# A minibinder on the helical face of a response regulator

The binder covered a mostly helical surface of a response regulator transcription factor from Stappiaceae, where exposed alanine and leucine side chains lay among polar and charged neighbors. All structures and binding outcomes here were computational predictions, and none was measured.

Target sequence: MDGIAGAYFCERESFDEKLLDDADGFTTRTEGIAPGLKVLSTRQREIVRLASEGLLNKQIAWQLGITVATVKAHMSLAIERLSARNRTHAVAIYVRETLTR

Starting minibinder, 71 residues: SKELLKKLKKIIEKAAEKGKEALYDAIEDAVEIGDKKGDDELIEKIMKYAKDVAKEKGIKIKFYDFDDDDQ

A model of the two together, with the target as the first chain:
Amino acid sequence: MDGIAGAYFCERESFDEKLLDDADGFTTRTEGIAPGLKVLSTRQREIVRLASEGLLNKQIAWQLGITVATVKAHMSLAIERLSARNRTHAVAIYVRETLTR
Amino acid sequence: SKELLKKLKKIIEKAAEKGKEALYDAIEDAVEIGDKKGDDELIEKIMKYAKDVAKEKGIKIKFYDFDDDDQ
């Protein structure tokens, strides 16, 4: 009976969920950023991605913990960095770059 | 915040004299500072000032114009 030695239980290896998460297709952790998107800051890529998922500026602001003015400012910079005509075009570029090379 | 705004406006004005790319770099730096401070009013004033400076210098830029309507 070794309650202290029990701290080495193999039952703490229910880490398969974490280990298997590495194999998921959602790989933003690995930062496999498409070359056409590297001109954007991390914040700008986040904002354009959320816009591509259909979120309004307020929803993006709430999700990121920033203000709507900050979202609009980053969106303006992203549009310029992507040489996009407008927000819709920037979103289209983002999607194209992340799904195809 | 007014003193910081004054500094950032000067930086933006100087950058605009150098050209479009320098202007956007300065705007981006200023927005990041406001972002970290959570200062919505600062960022809004910076973007408005940058539009004015670009117009004065003849720099053709496109800003995202959805100020208050995108809800």

Each mutant was made from, and compared with, the current lead, the best design up to that point. Residues belong to the binder unless identified as the target's.

## Helix 2 and the center of the site

The first mutant was I27H+V31M+D35I. I27 and V31 had rested on target L77, while D35 paired with target R43 and hydrogen-bonded to target H74. Computed binding went down sharply. No reliable pose emerged, so the cause remained uncertain, although crowding and lost polar contacts were plausible.

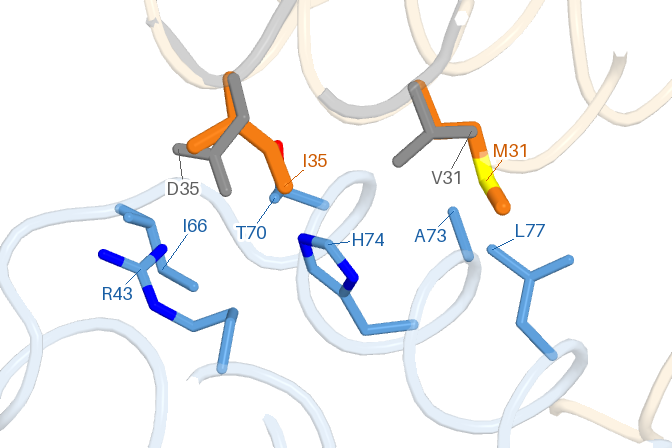
D35I and V31M, overlaid on the earlier pose near target R43, H74 and L77, with old side chains gray, new ones orange and target residues blue. Throughout, dashed lines are the polar contacts of just the one model drawn; the text goes by what most predictions agree on, which may be fewer bonds.

E28R+D35N+K62F changed D35 again, along with K62, which grazed target R85, and E28, which engaged target Q44, L77 and R81. Predicted binding was reduced. R28 kept only target L77, and N35 lost the salt bridge. Placing a positive charge near target R81 probably contributed.

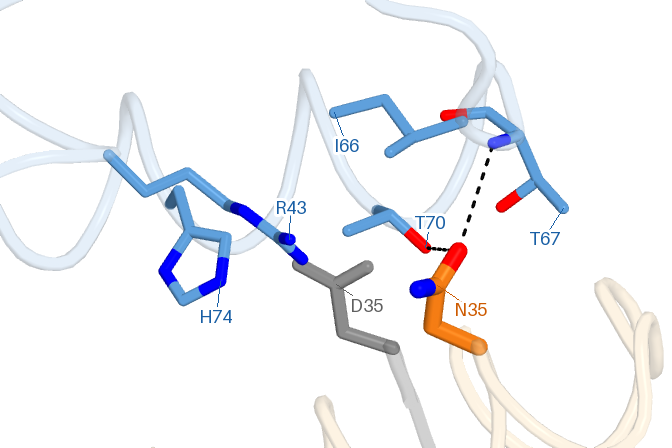
D35N beside target R43, I66, T67 and T70.

E21G+E28G+I43A trimmed E28, the then unengaged E21, and I43, which lay against target T70. This mutant ranked far lower. The binder shifted and G28 scarcely reached target L77, suggesting that the glutamate had helped position helix 2, although glycines may also have weakened that helix.

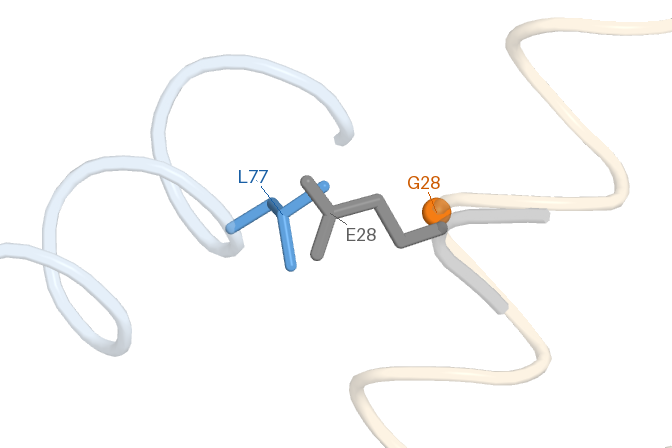
E28G near target L77, with the old binder overlaid on the new pose.

In I11Q+Y24I+I43V, I11 had no lasting target contact, Y24 had touched target L77 and E80, and I43 had met target T70. Predicted binding was improved, and the mutant became the current lead. I24 lay against target E80 and R81, while I61 and the K62 backbone gained contacts with target E80. Better seating of that loop may have explained the gain.

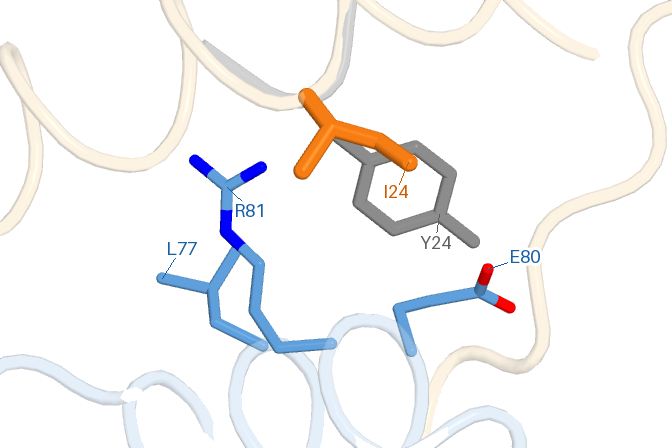
Y24I among target L77, E80 and R81.

## The tail and the acidic side of helix 2

E28I+E32L+V43A+Y64I altered E28, the lightly engaged E32 and V43, and Y64, which nestled among target K72, M75, S76 and I79 and hydrogen-bonded to target N57 and R87. It was expected to be a much weaker binder. The complex could not be placed reliably, perhaps because helix and tail lost polar anchors together.

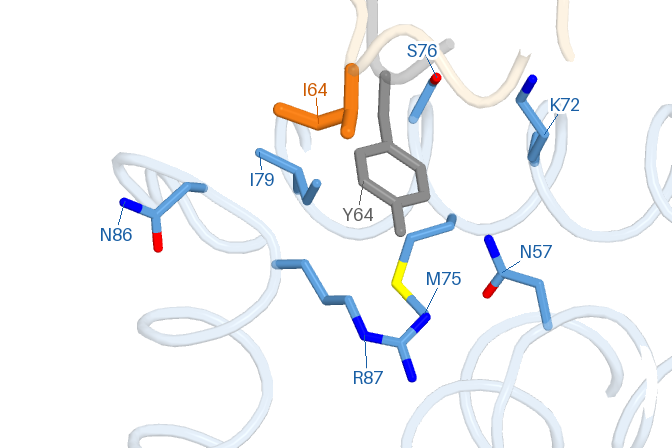
Y64I overlaid on the earlier pose near target N57, I79 and R87.

E28K+F63Y+D69E reversed the charge facing target R81 and changed two tail residues, F63 skimming target S76 and D69 skimming target L56 and N57. Computed binding fell steeply. K28 lost the salt bridge and hydrogen bond, consistent with a preference for glutamate there, though the tail replacements could have shared responsibility.

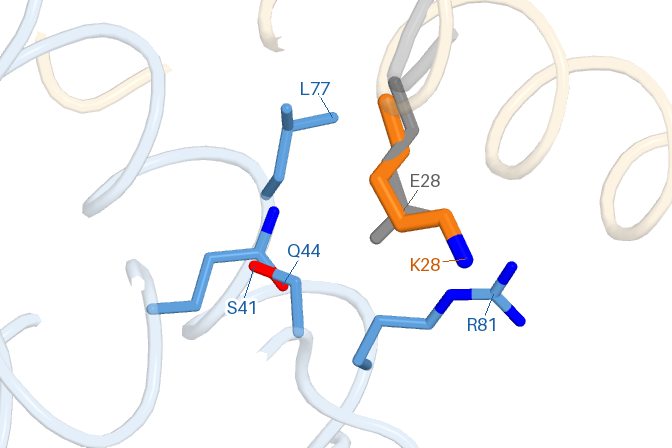
E28K beside target Q44, L77 and R81.

D35E+D65S+D70V+Q71N lengthened the acid facing target R43 and replaced tail residues that by then had little or no contact. Predicted binding was essentially unchanged, and the mutant was not kept. E35 preserved the aspartate's contacts and added target I66, but V31 left target L77, possibly offsetting any benefit.

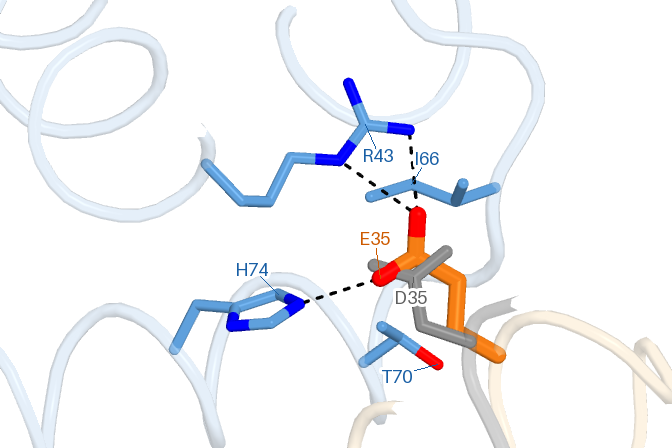
D35E with target R43, I66, T70 and H74.

K60S+Y64S+D67F replaced K60, which grazed target E80, the nestled Y64, and D67, which then paired with target K72. The mutant ranked higher and became the current lead. Neither S64 nor F67 held a steady contact, but D65 settled on target I79 and F66 engaged target K72. Rearrangement of the tail apparently compensated for the missing ring.

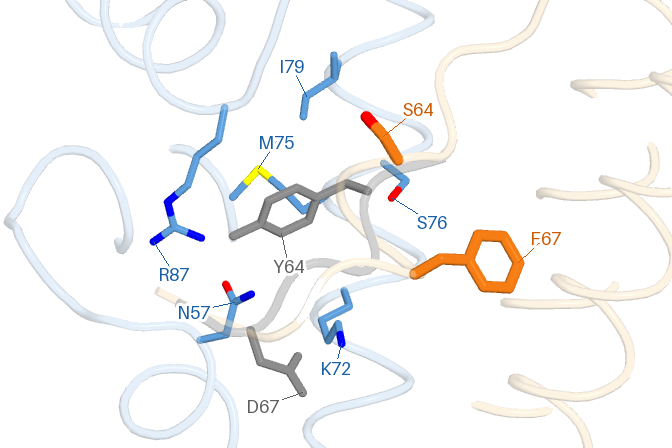
Y64S and D67F near target K72, I79 and R87.

## Helix 3 and the neighboring loops

In K2P+D35E+D40A+I61M, K2 had no steady contact, while D35, D40 and I61 had met target R43, T67 and E80, respectively. The mutant was predicted to bind more tightly and was carried forward as the current lead. E35 again added target I66, V43 reached target A69, and K62 hydrogen-bonded to the backbone of target A84. Since D35E had appeared earlier without a gain, the benefit may have depended on its companions.

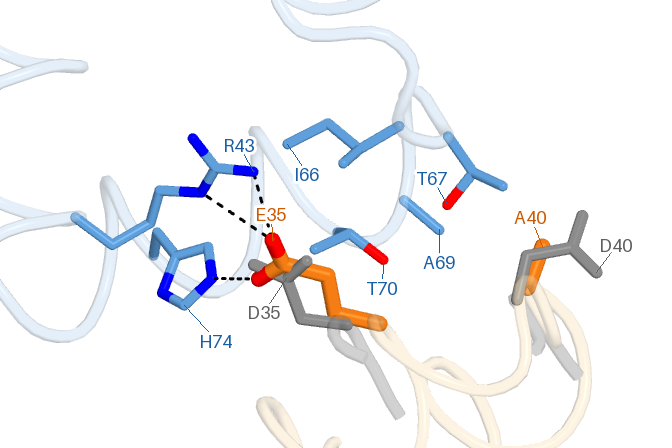
D35E and D40A beside target R43, I66 and T67.

A40G+S60Q+F66Y+D69E changed A40 on target T67, F66 on target K72 and A73, and two marginal tail residues. It ranked about level with the current lead, which stayed in place. G40 loosened its contact, but Y66 packed as phenylalanine had, suggesting that either ring suited this spot.

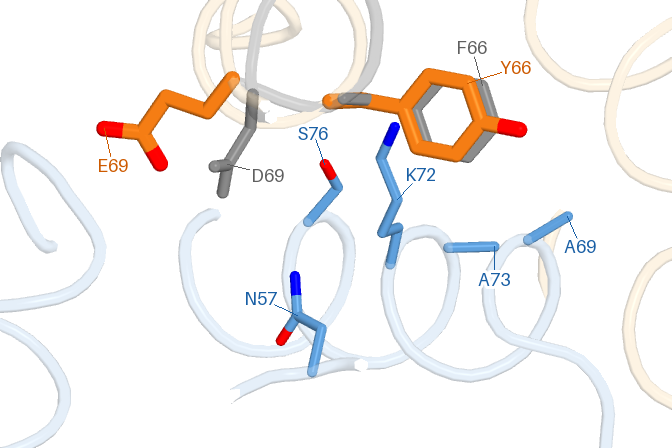
F66Y and D69E near target K72 and A73.

Before D25N+G38K+D65Y, D25 had paired with target R81, while G38 and D65 brushed target T67 and K72. Computed binding hardly moved. N25 hydrogen-bonded to target R81, and Y65 filled the site once occupied by Y64. Contacts lost by K62 and S64 may have canceled that gain.

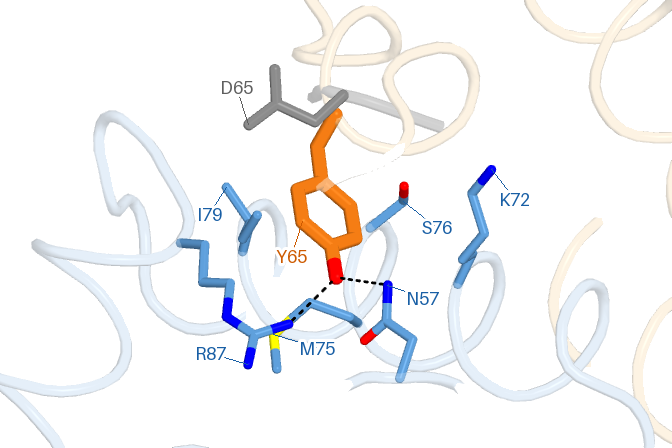
D65Y among target N57, M75, I79 and R87.

A40V+V43I+F63M enlarged the residues resting on target T67 and A69 and removed a ring that grazed target S76 and E80. The mutant was predicted to bind far more weakly. The pose shifted, V40 and M63 had no stable contacts, and I43 only brushed target T67. Extra bulk at position 40 or loss of the ring may have unseated the binder.

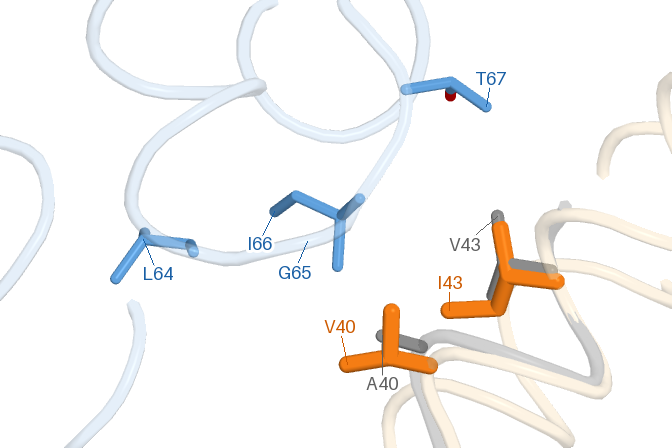
V43I and A40V near target I66 and T67, with the old binder overlaid on the new pose.

## The patch around target R43 and H74

E35T+G38Q+M47V changed E35, which spanned target R43, I66, T70 and H74, along with G38 near target T67 and M47 on target A73. Predicted binding was greatly reduced. T35 kept the hydrogen bond but not the salt bridge, and V47 scarcely reached target A73. Shortening both side chains probably loosened the fit.

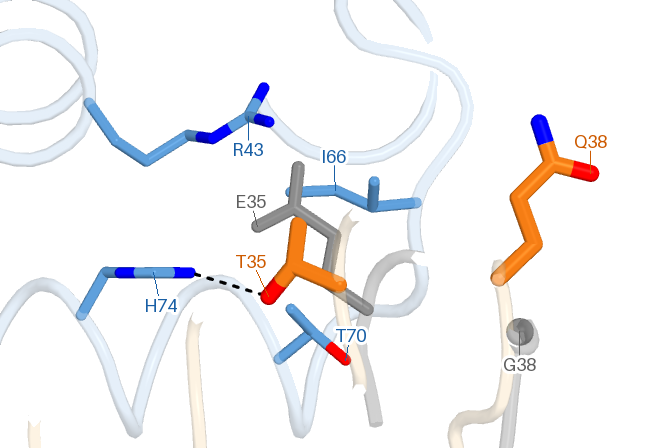
E35T and G38Q near target R43, T70 and H74.

E32A+E35Q+M61N+K62R neutralized two acids near target H74 and changed two loop residues that touched target E80. Predicted binding was about the same. Q35 lost the salt bridge but retained target I66, T70 and H74, implying that charge at position 35 was dispensable here, perhaps helped by new contacts such as R62 with target I79.

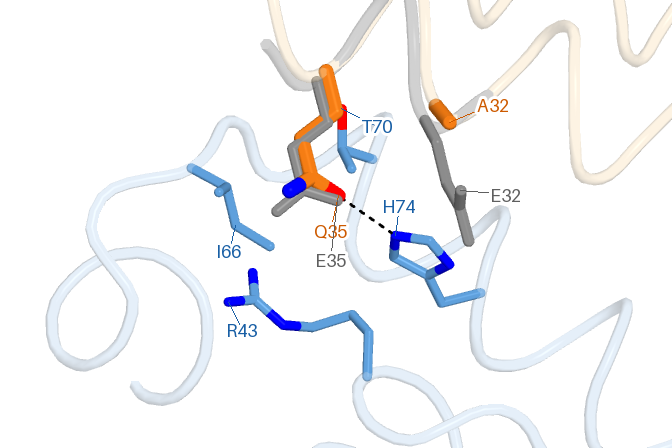
E35Q and E32A beside target R43, I66 and H74.

I24V+E35H+F63Y+Q71S replaced E35, the lightly engaged F63, I24 on target R81, and Q71 on target L56 and N57. It ranked far lower and yielded no dependable pose. Histidine may have fitted poorly beside target R43 and H74, but its effect could not be separated from the others.

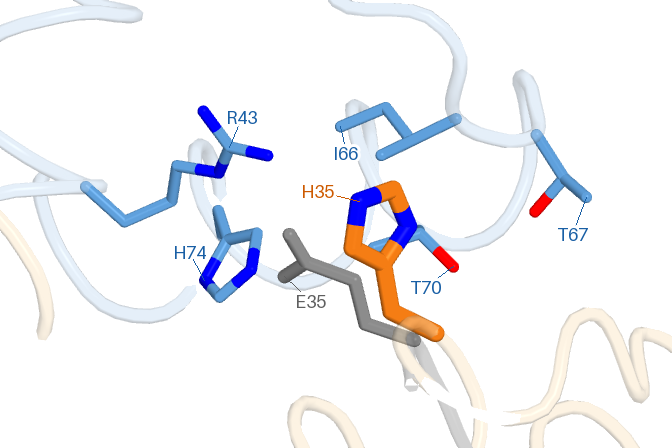
E35H overlaid on the earlier pose near target R43 and H74.

I24Y+E35D+V43I+M61I restored starting residues at positions touching target R81, R43, A69 and E80, respectively. Computed binding stayed roughly level. Y24 made broad contacts, possibly balancing the loss of E28's salt bridge. I43 packed against target A69 and T70, so isoleucine there was not inherently disruptive.

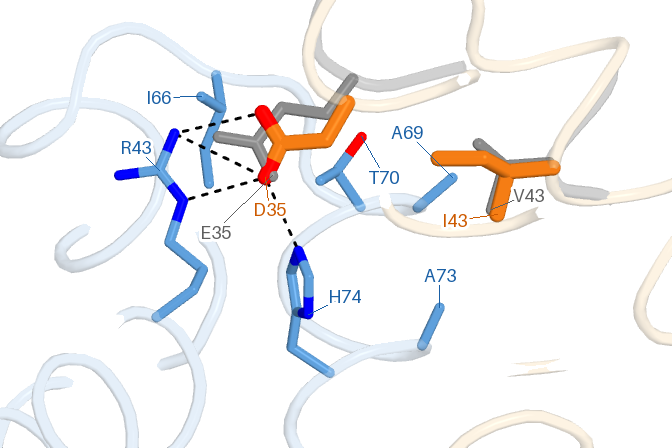
E35D and V43I with target R43, A69 and T70.

## The rim of the interface

E21D+E32D+F63K shortened E21, by then paired with target R81, and E32, which grazed target H74, and replaced the ring near target S76. It was expected to be a far weaker binder. Without a reliable pose, contacts could not explain why. Every mutant that altered F63 had ranked far lower, however, hinting that it supported the loop's shape.

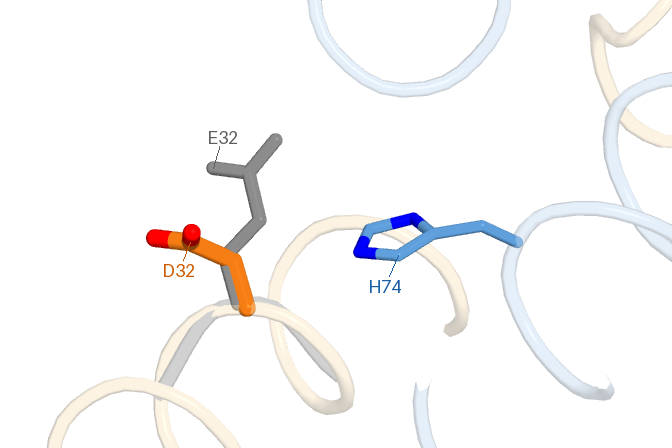
E32D overlaid on the earlier pose beside target H74.

E44Q+K62E+Q71K changed E44 on target A69, K62 along target E80, A84 and R85, and Q71 on target L56 and N57. Predicted binding was effectively unchanged. Side-chain contacts faded at these positions, but E62 kept the backbone hydrogen bond to target E80, suggesting that these side chains were negotiable.

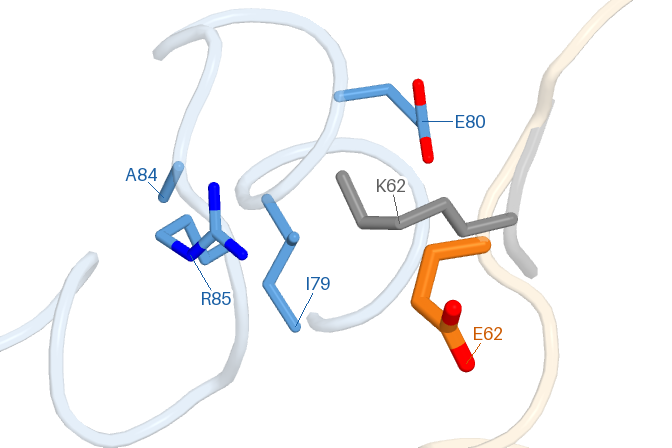
K62E near target E80, A84 and R85.

## The interface as a whole

The best design combined I11Q+Y24I+I43V, K60S+Y64S+D67F and K2P+D35E+D40A+I61M. It ranked far higher than the start, and its interface was predicted with confidence.

Final sequence: SPELLKKLKKQIEKAAEKGKEALIDAIEDAVEIGEKKGDAELVEKIMKYAKDVAKEKGISMKFSDFFDDDQ

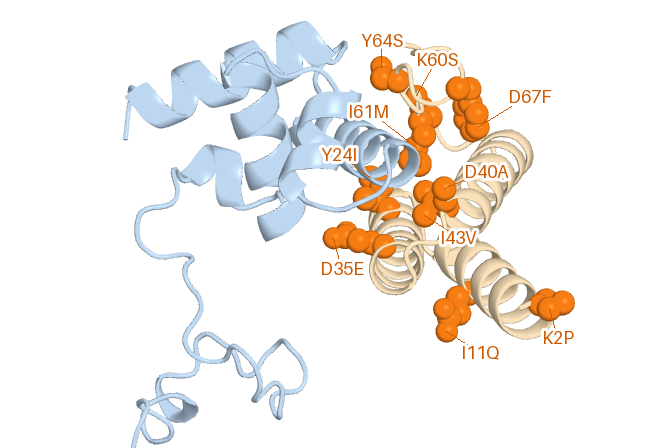
The final complex, with the target pale blue, the binder pale orange and side chains that differ from the start as orange spheres.

Because replacements always came in groups, individual preferences remained inferences. The predictions favored a nonpolar center, with I27, V31 and M47 covering target L77, H74 and A73, and acids at positions 21, 25 and especially 28 facing target R81. Position 35 suited glutamate, aspartate or glutamine, each able to pack on target T70 and hydrogen-bond to target H74. They also favored a small residue at 40, valine or isoleucine at 43, a backbone hydrogen bond from 62 to target E80, phenylalanine at 63 and an aromatic ring at 66.

Much of the remaining tail could vary. The predictions argued against replacing E28 or F63, shortening M47, placing valine at 40, or putting isoleucine, histidine, threonine or asparagine at 35.